Nanobody design against a bacterial molybdopterin synthase catalytic subunit

The target was the catalytic subunit of a bacterial molybdopterin synthase.

Target sequence: MDAPHGRDWVMVGDSPLEPEALTRWATRPECGAVVTFCGTARNSSTSEHEIQALEYDTSVELAEDRVRQVISLARSRWPMLGAIAVHHRVGLVRLREPAVVIVVSSPHRAAAYEASQFCIDTVKRCVPMWKREIWEGGSAWSEEAQDLLSVDDVGAGK

Starting nanobody, numbered sequentially rather than by an antibody scheme: QVQLVESGGGLVQAGGSLRLSCAASERSSNLFTVGWFRQAPGKEREFVAAIGWYRDGTDYADSVKGRFTISRDNNKNTISLQMNSLKPEDTAVYYCAASSRLRLSTEPEKYKHWGQGTQVTVSS

The predicted pose of the binder on its target:
């Protein structure tokens, strides 16, 4: 997987996520802070089953387009941000593996933290991911309890 | 503004078949599920069938299982409902509806966009 030359790195795919590589890529001379968020697979969920793994599916083109819009919105709110990476896994994700990695760099730590949290919250509300929860003896597809928002809706304060 | 347009309704004798179609005016990236509902005079809208726009998966009301088939035509951007072995109790206005939810739902209130409906009449 080739790192881009620009300041945005979007990937939705079936390769294992590499938080350390993303953190290195996002580290820039003009930035004194890098925040890395990993959303990892854990053994519990609202389904009451003990989760052993997750499986994600999506339209990759649609998902990557939505992620690019999230990044664009983050940059409009925090114009000083350095690099932003948002990578989301498709396919099987075992316990302790990251399903999503978000890395944000900035000159100072406040914007990096705020923008990182904004990015993950907005991804969860706007990026279509069908999630299958896998447990001993079974599996089921799950989804958000609410309507998926467009990124424009989030930008309008919804 | 997404518009849903149903077609294919009409009059048919019991035991016959009809095929309904639902076309969206534009493919919307925020519509993920499509359902068919029906409403007979004096009754509430009831669920008939649902399908995912981007993901395989279907659901059917018990009263139509084995007789009705919902399908998606990716090339024509349409959702169809094949209705076989029609009975007089299938007589109703049939509505196509779409939702921003990823999960299929049997509840009409989960669907934000509705067509104007097409009449299906099954005579004995």
């Amino acid at each position: 997987m080739d790192a881009p030359h620009g300041r945005d790195w979007v990937m939705v795919g079936d390769s294992p996520l590499e938080p350390e590589a993303l953190t290195r890529w996002a580290t820039r001379p003009e930035c004194g802070a890098v925040v890395t968020f990993c959303g990892t697979a854990r053994n519990s969920s609202t389904s009451e089953h003990e989760i052993q793994a997750l499986e994600y599916d999506t339209s990759v083109e649609l998902a990557e387009d939505r992620v690019r819009q999230v990044i664009s919105l983050a940059r409009s709110r925090w114009p000083m941000l350095g690099a932003i990476a948002v990578h989301h896994r498709v396919g099987l994700v075992r316990l302790r593996e990251p399903a999503v990695v978000i890395v944000v760099s900035s000159p100072h730590r406040a914007a990096a933290y705020e923008a990182s949290q904004f990015c993950i919250d907005t991804v969860k509300r706007c990026v279509p991911m069908w999630k299958r929860e896998i447990w001993e003896g079974g599996s089921a597809w799950s989804e958000e309890a609410q309507d998926l928002l467009s990124v424009d809706d989030v930008g309008a304060g919804k | 503004q997404v518009q849903l347009v149903e077609s294919g309704g009409g009059l048919v004798q019991a035991g016959g078949s009809l095929r309904l179609s639902c076309a969206a005016s534009e493919r919307s990236s925020n519509l993920f599920t499509v359902g068919w509902f029906r409403q007979a005079p004096g009754k509430e809208r009831e669920f008939v069938a649902a399908i995912g726009w981007y993901r395989d998966g279907t659901d059917y009301a018990d009263s139509v299982k084995g007789r009705f088939t919902i399908s998606r035509d990716n090339n024509k951007n349409t959702i169809s409902l094949q209705m076989n072995s029609l009975k007089p109790e299938d007589t109703a206005v049939y509505y196509c509806a779409a939702s921003s939810r990823l999960r299929l739902s049997t509840e009409p209130e989960k669907y934000k966009h509705w067509g104007q409906g097409t009449q299906v009449t099954v005579s004995s």

All structures and outcomes described here were computed, and none was measured in an experiment.

The first variant applied F32L/L102I/R103S to the starting design, which served as the initial template. Binder F32 in CDR1 lay against target L62, P128 and L148. In CDR3, L102 rested on target P128 and W130, and R103 grazed target E143. The variant ranked worse and was dropped. It could not be placed reliably on the target, so any loss of hydrophobic fit at positions 32 and 102 remained a guess.

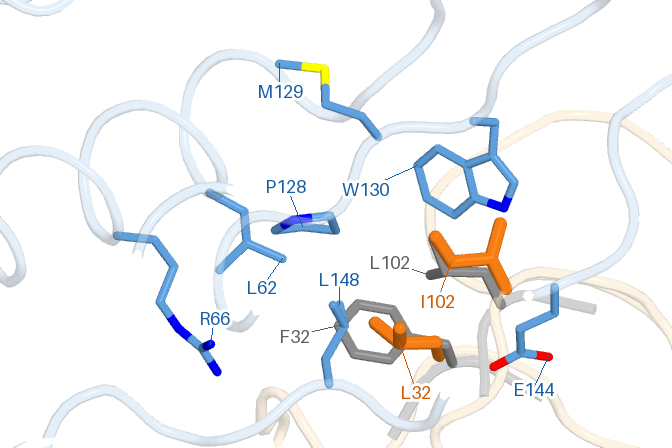
L102I and F32L near target L62, P128, W130 and L148, with old side chains in gray, new ones in orange and target residues in blue. Throughout, dashed lines are the polar contacts of just the one model drawn; the text goes by what most predictions agree on, which may be fewer bonds.

S29D/R103L changed a CDR1 serine whose backbone hydrogen-bonded to target R66, along with the arginine beside target E143. The modelled interface improved, and this became the template. L103 settled against target W141 and E143, whereas D29 had no stable partner, and binder R101 lost its bonds to target A145 and D147. Leucine suits a broad tryptophan ring, making that packing the likelier source of the gain, although the replacements were not tested separately.

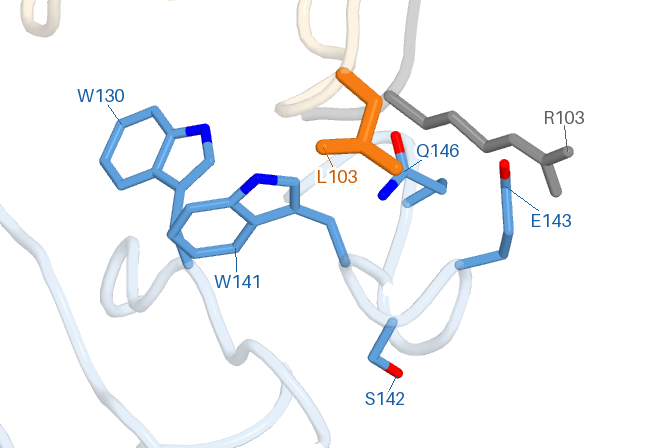
R103L beside target W130, W141 and E143.

L31I/L104I exchanged two leucines, in CDR1 and CDR3, that had no lasting contact with the target. Predicted binding was essentially unchanged, and the template was kept. Neither isoleucine engaged the target either, which probably explained why the change in branching was tolerated.

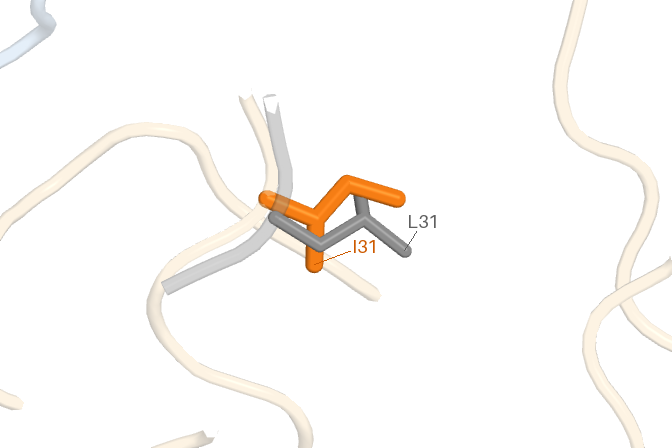
L31I, with no target residue near enough to be drawn.

In R101Y/L103S, both replacements fell in CDR3, where R101 now formed a salt bridge with target E143 and L103 lay against target W141 and E143. Predicted binding was reduced. Y101 lay along target A145, Q146 and D147, but S103 only brushed target E143 to A145. Binder D29 gained a salt bridge to target R66, while binder F32 left target L62. The new contacts apparently did not repay the loss of the E143 charge pair and the leucine packing.

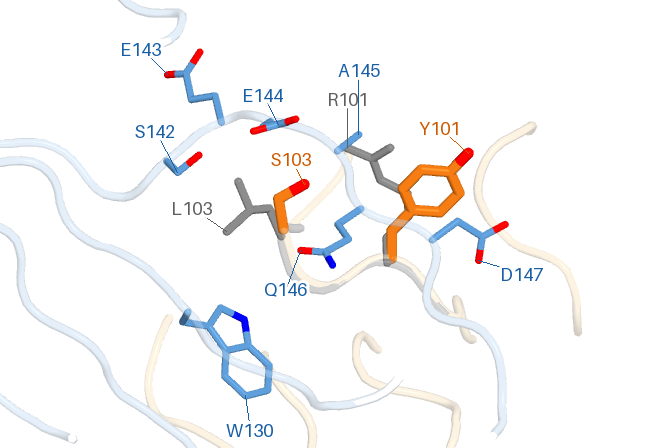
R101Y and L103S along the target stretch from S142 to D147.

Y54F/S100F/R101K involved CDR2, where Y54 leaned on target L62, and CDR3, where R101 paired with target E143. Binder S100 lay against target D147, hydrogen-bonded to it, and shared a backbone-to-backbone hydrogen bond with target L148. The modelled interface deteriorated sharply. F54 still met L62, F100 touched D147 and K101 formed a salt bridge with D147, but binder positions 30 and 100 both lost their bonds to the L148 backbone, and binder F32 lost L62. A bulky ring in place of serine may have pushed this target loop out of hydrogen-bonding range.

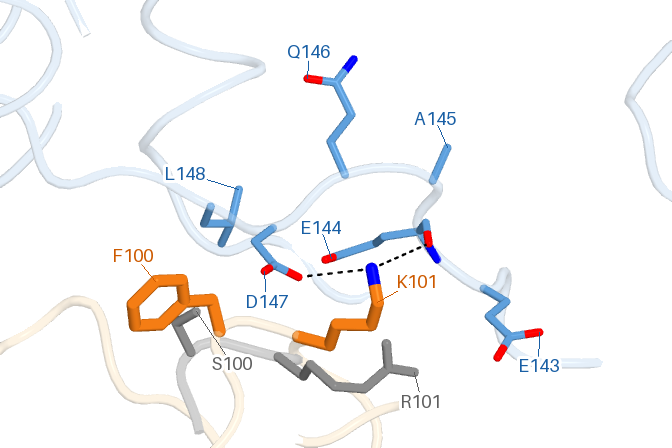
R101K and S100F beside target residues E143 to L148.

R55S/S100D replaced the same serine together with R55 in CDR2, which lay on target W130. The pair was predicted to be highly damaging, and no dependable model of the complex emerged. Serine would cover much less of the tryptophan than arginine did, and aspartate would bring a negative charge next to target D147. Either could have contributed.

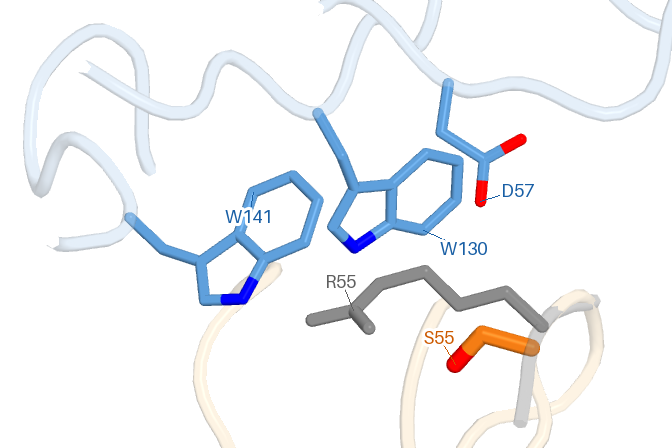
R55S near target D57, W130 and W141, with the variant laid onto the earlier design's pose.

V34M/G52I altered a CDR1 valine and a CDR2 glycine, neither in regular contact with the target. This variant ranked better and was carried forward as the template. I52 reached target W130, while M34 stayed out of contact. Binder Y54 also met W130, and binder D29 formed a salt bridge with target R66. A branched hydrophobic side chain plausibly filled space that glycine had left beside the tryptophan, though an indirect contribution from M34 could not be excluded.

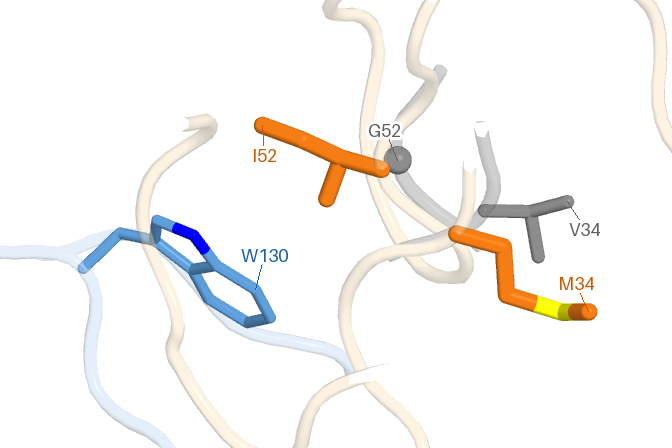
G52I and V34M, shown with target W130.

I52F/R55A changed that isoleucine on target W130 and the nearby arginine, which in this template spanned target W130 and W141 and formed a salt bridge with target D57. Predicted binding was greatly reduced. F52 touched both tryptophans and A55 still touched W130, but the D57 bridge was gone. Binder D29 and N30 also lost their salt bridge to target R66 and packing with target S150, respectively. Arginine offers both a charge and a long surface for aromatic rings to lie against, and a larger neighbour seemingly could not stand in for it.

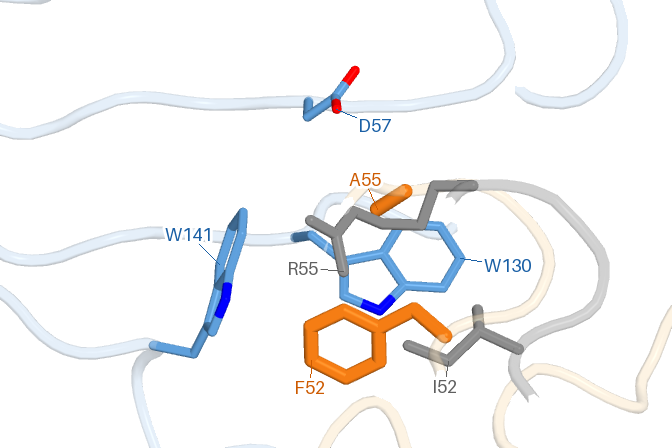
R55A and I52F among target D57, W130 and W141.

R55H/K112Q again replaced the arginine on target D57, W130 and W141, this time with a CDR3 lysine that only skimmed target D147. The variant ranked far worse and had no trustworthy placement. Histidine is shorter than arginine and mostly uncharged, so position 55 was the stronger suspect.

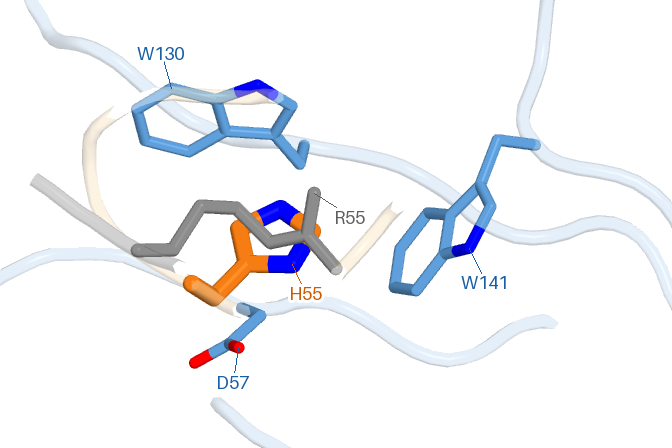
R55H next to target D57, W130 and W141.

R55L/S100T paired another replacement of that arginine with a change to the serine bonded to the backbone of target L148. Predicted binding fell steeply, and the binder's position was too uncertain to read contacts from. Leucine cannot pair with target D57, and threonine's extra methyl group might crowd a close backbone contact. The two effects could not be separated.

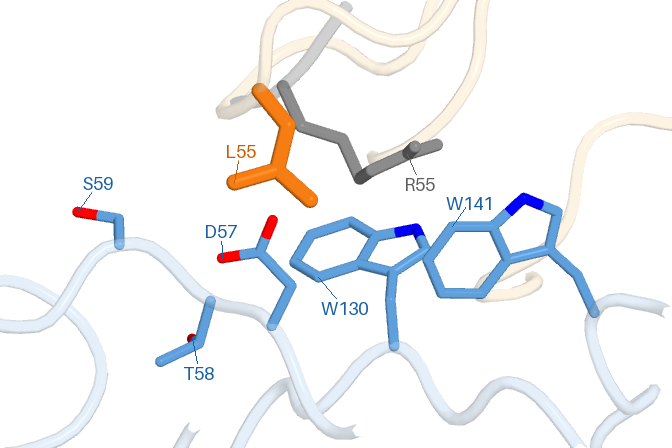
R55L with target D57, S59, W130 and W141.

F32M/L102F altered two binder residues that shared target P128, W130 and L148. F32 also reached target L62, while L102 touched target M129 and hydrogen-bonded through its backbone to W130. The combination was predicted to be severely damaging and gave no reliable complex. Since both new side chains were hydrophobic, the result suggested that this patch also demanded particular shapes.

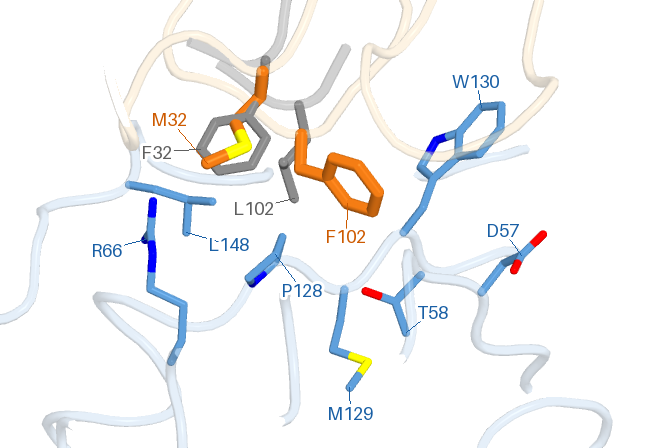
L102F and F32M around target P128, M129, W130 and L148.

W53F/D56P/L104I changed two CDR2 residues and one in CDR3, none with a persistent target contact. Predicted binding was improved, and all three entered the template. F53 just grazed target W130, P56 and I104 remained without partners, and binder S100 regained a hydrogen bond to target D147. These contacts did little to explain the gain. L104I had earlier been part of a neutral pair, which hinted at an effect on CDR2 shape, perhaps stiffening by proline.

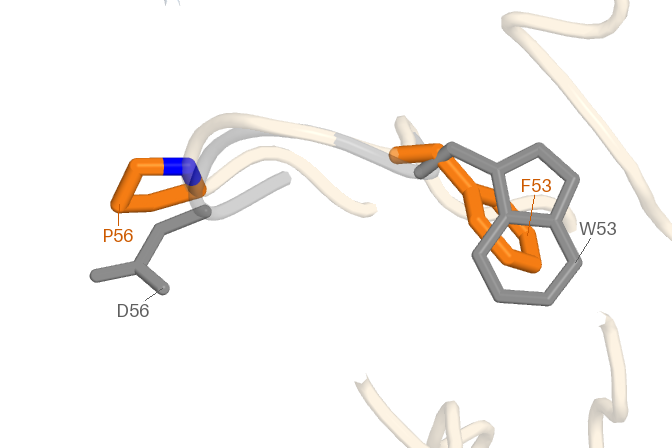
W53F and D56P, with no target residue close enough to appear.

D29S/F32A lay wholly in CDR1. D29 held target R66 by a salt bridge and a backbone hydrogen bond but sat near the like-charged target D65, while F32 covered target L62, P128, W130 and L148. The variant ranked far below the template, and its placement was unresolved. Serine at 29 had been compatible with the starting complex, so removal of the phenyl ring was the more probable cause.

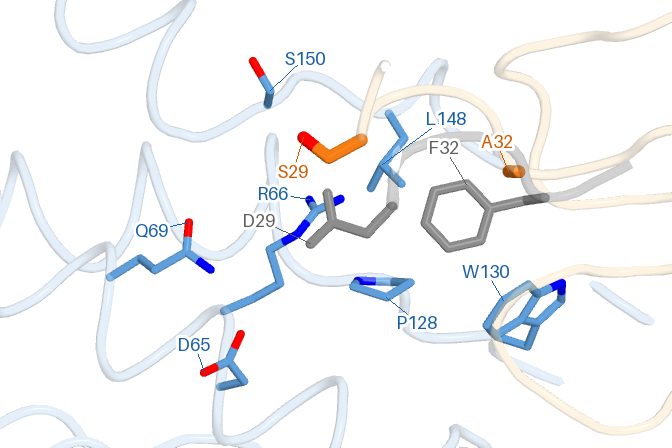
D29S and F32A near target D65, R66, P128, W130 and L148.

N30R/F32S changed the same phenylalanine and binder N30, which hydrogen-bonded to target R66 and the L148 backbone and rested against target S150. This was predicted to be very damaging, with no credible arrangement of the two chains. Serine would leave the hydrophobic patch poorly covered, and arginine might be repelled by R66.

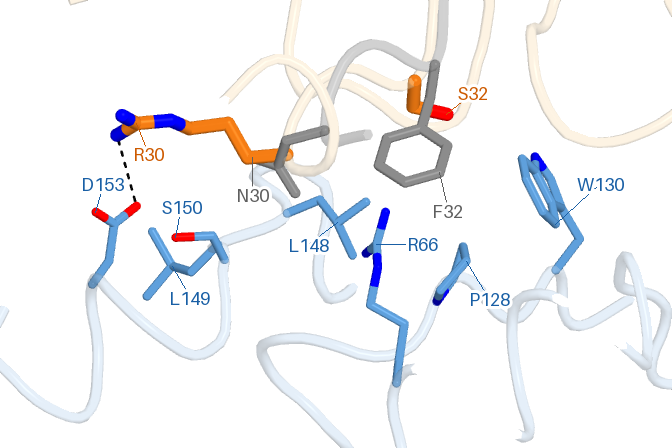
N30R and F32S beside target R66, P128, W130, L148 and S150.

F32W/Y54R replaced the phenylalanine on that patch and the CDR2 tyrosine lying against target S59 and L62. The modelled interface deteriorated greatly. W32 kept the phenylalanine's partners, but R54 made only glancing contact with L62, and binder N30 came away from target S150. Lost tyrosine packing, crowding by the larger ring, or both could have been responsible.

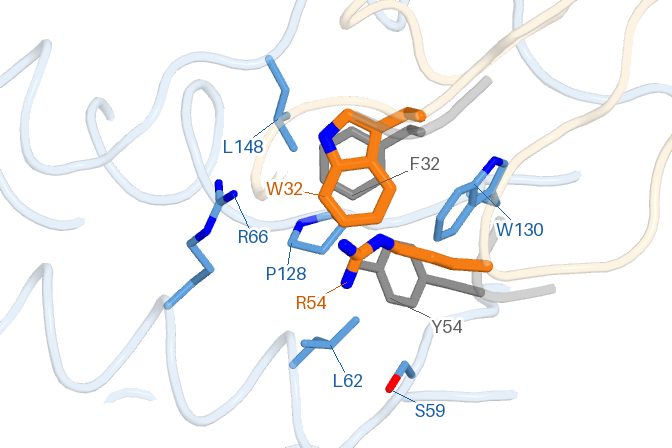
F32W and Y54R with target S59, L62, P128, W130 and L148.

The best design overall carried S29D/V34M/G52I/W53F/D56P/R103L/L104I. It ranked far better than the start, and its interface was predicted with moderate confidence.

Final sequence: QVQLVESGGGLVQAGGSLRLSCAASERSDNLFTMGWFRQAPGKEREFVAAIIFYRPGTDYADSVKGRFTISRDNNKNTISLQMNSLKPEDTAVYYCAASSRLLISTEPEKYKHWGQGTQVTVSS

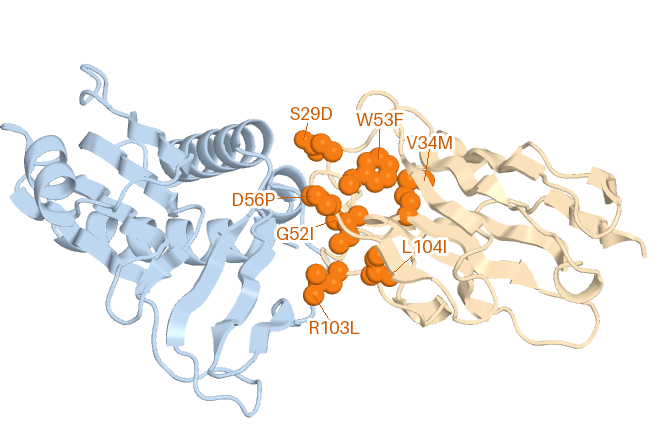
The whole final complex, with the target in pale blue, the binder in pale orange and side chains that differ from the start as orange spheres.

The predictions favored a closely fitted hydrophobic centre, with binder F32 and L102 over target P128, W130 and L148. Around it they favored isoleucine at binder position 52 against target W130, leucine at 103 against target W141, and tyrosine at 54 against target S59 and L62. At binder position 55 they favored arginine, which could lie along both tryptophans and pair with target D57. The polar edge was best served by compact binder residues, with D29 and N30 at target R66, N30 and S100 bonded to the target L148 backbone, and S99 to R101 holding target D147.

Every variant that replaced binder F32, R55, S100 or L102 ranked worse, even with similar residues, although each carried other replacements too. The predictions therefore argued against reshaping the hydrophobic centre, removing the charge at 55 or enlarging position 100. They favored keeping those anchors and varying nearby positions that made little contact with the target.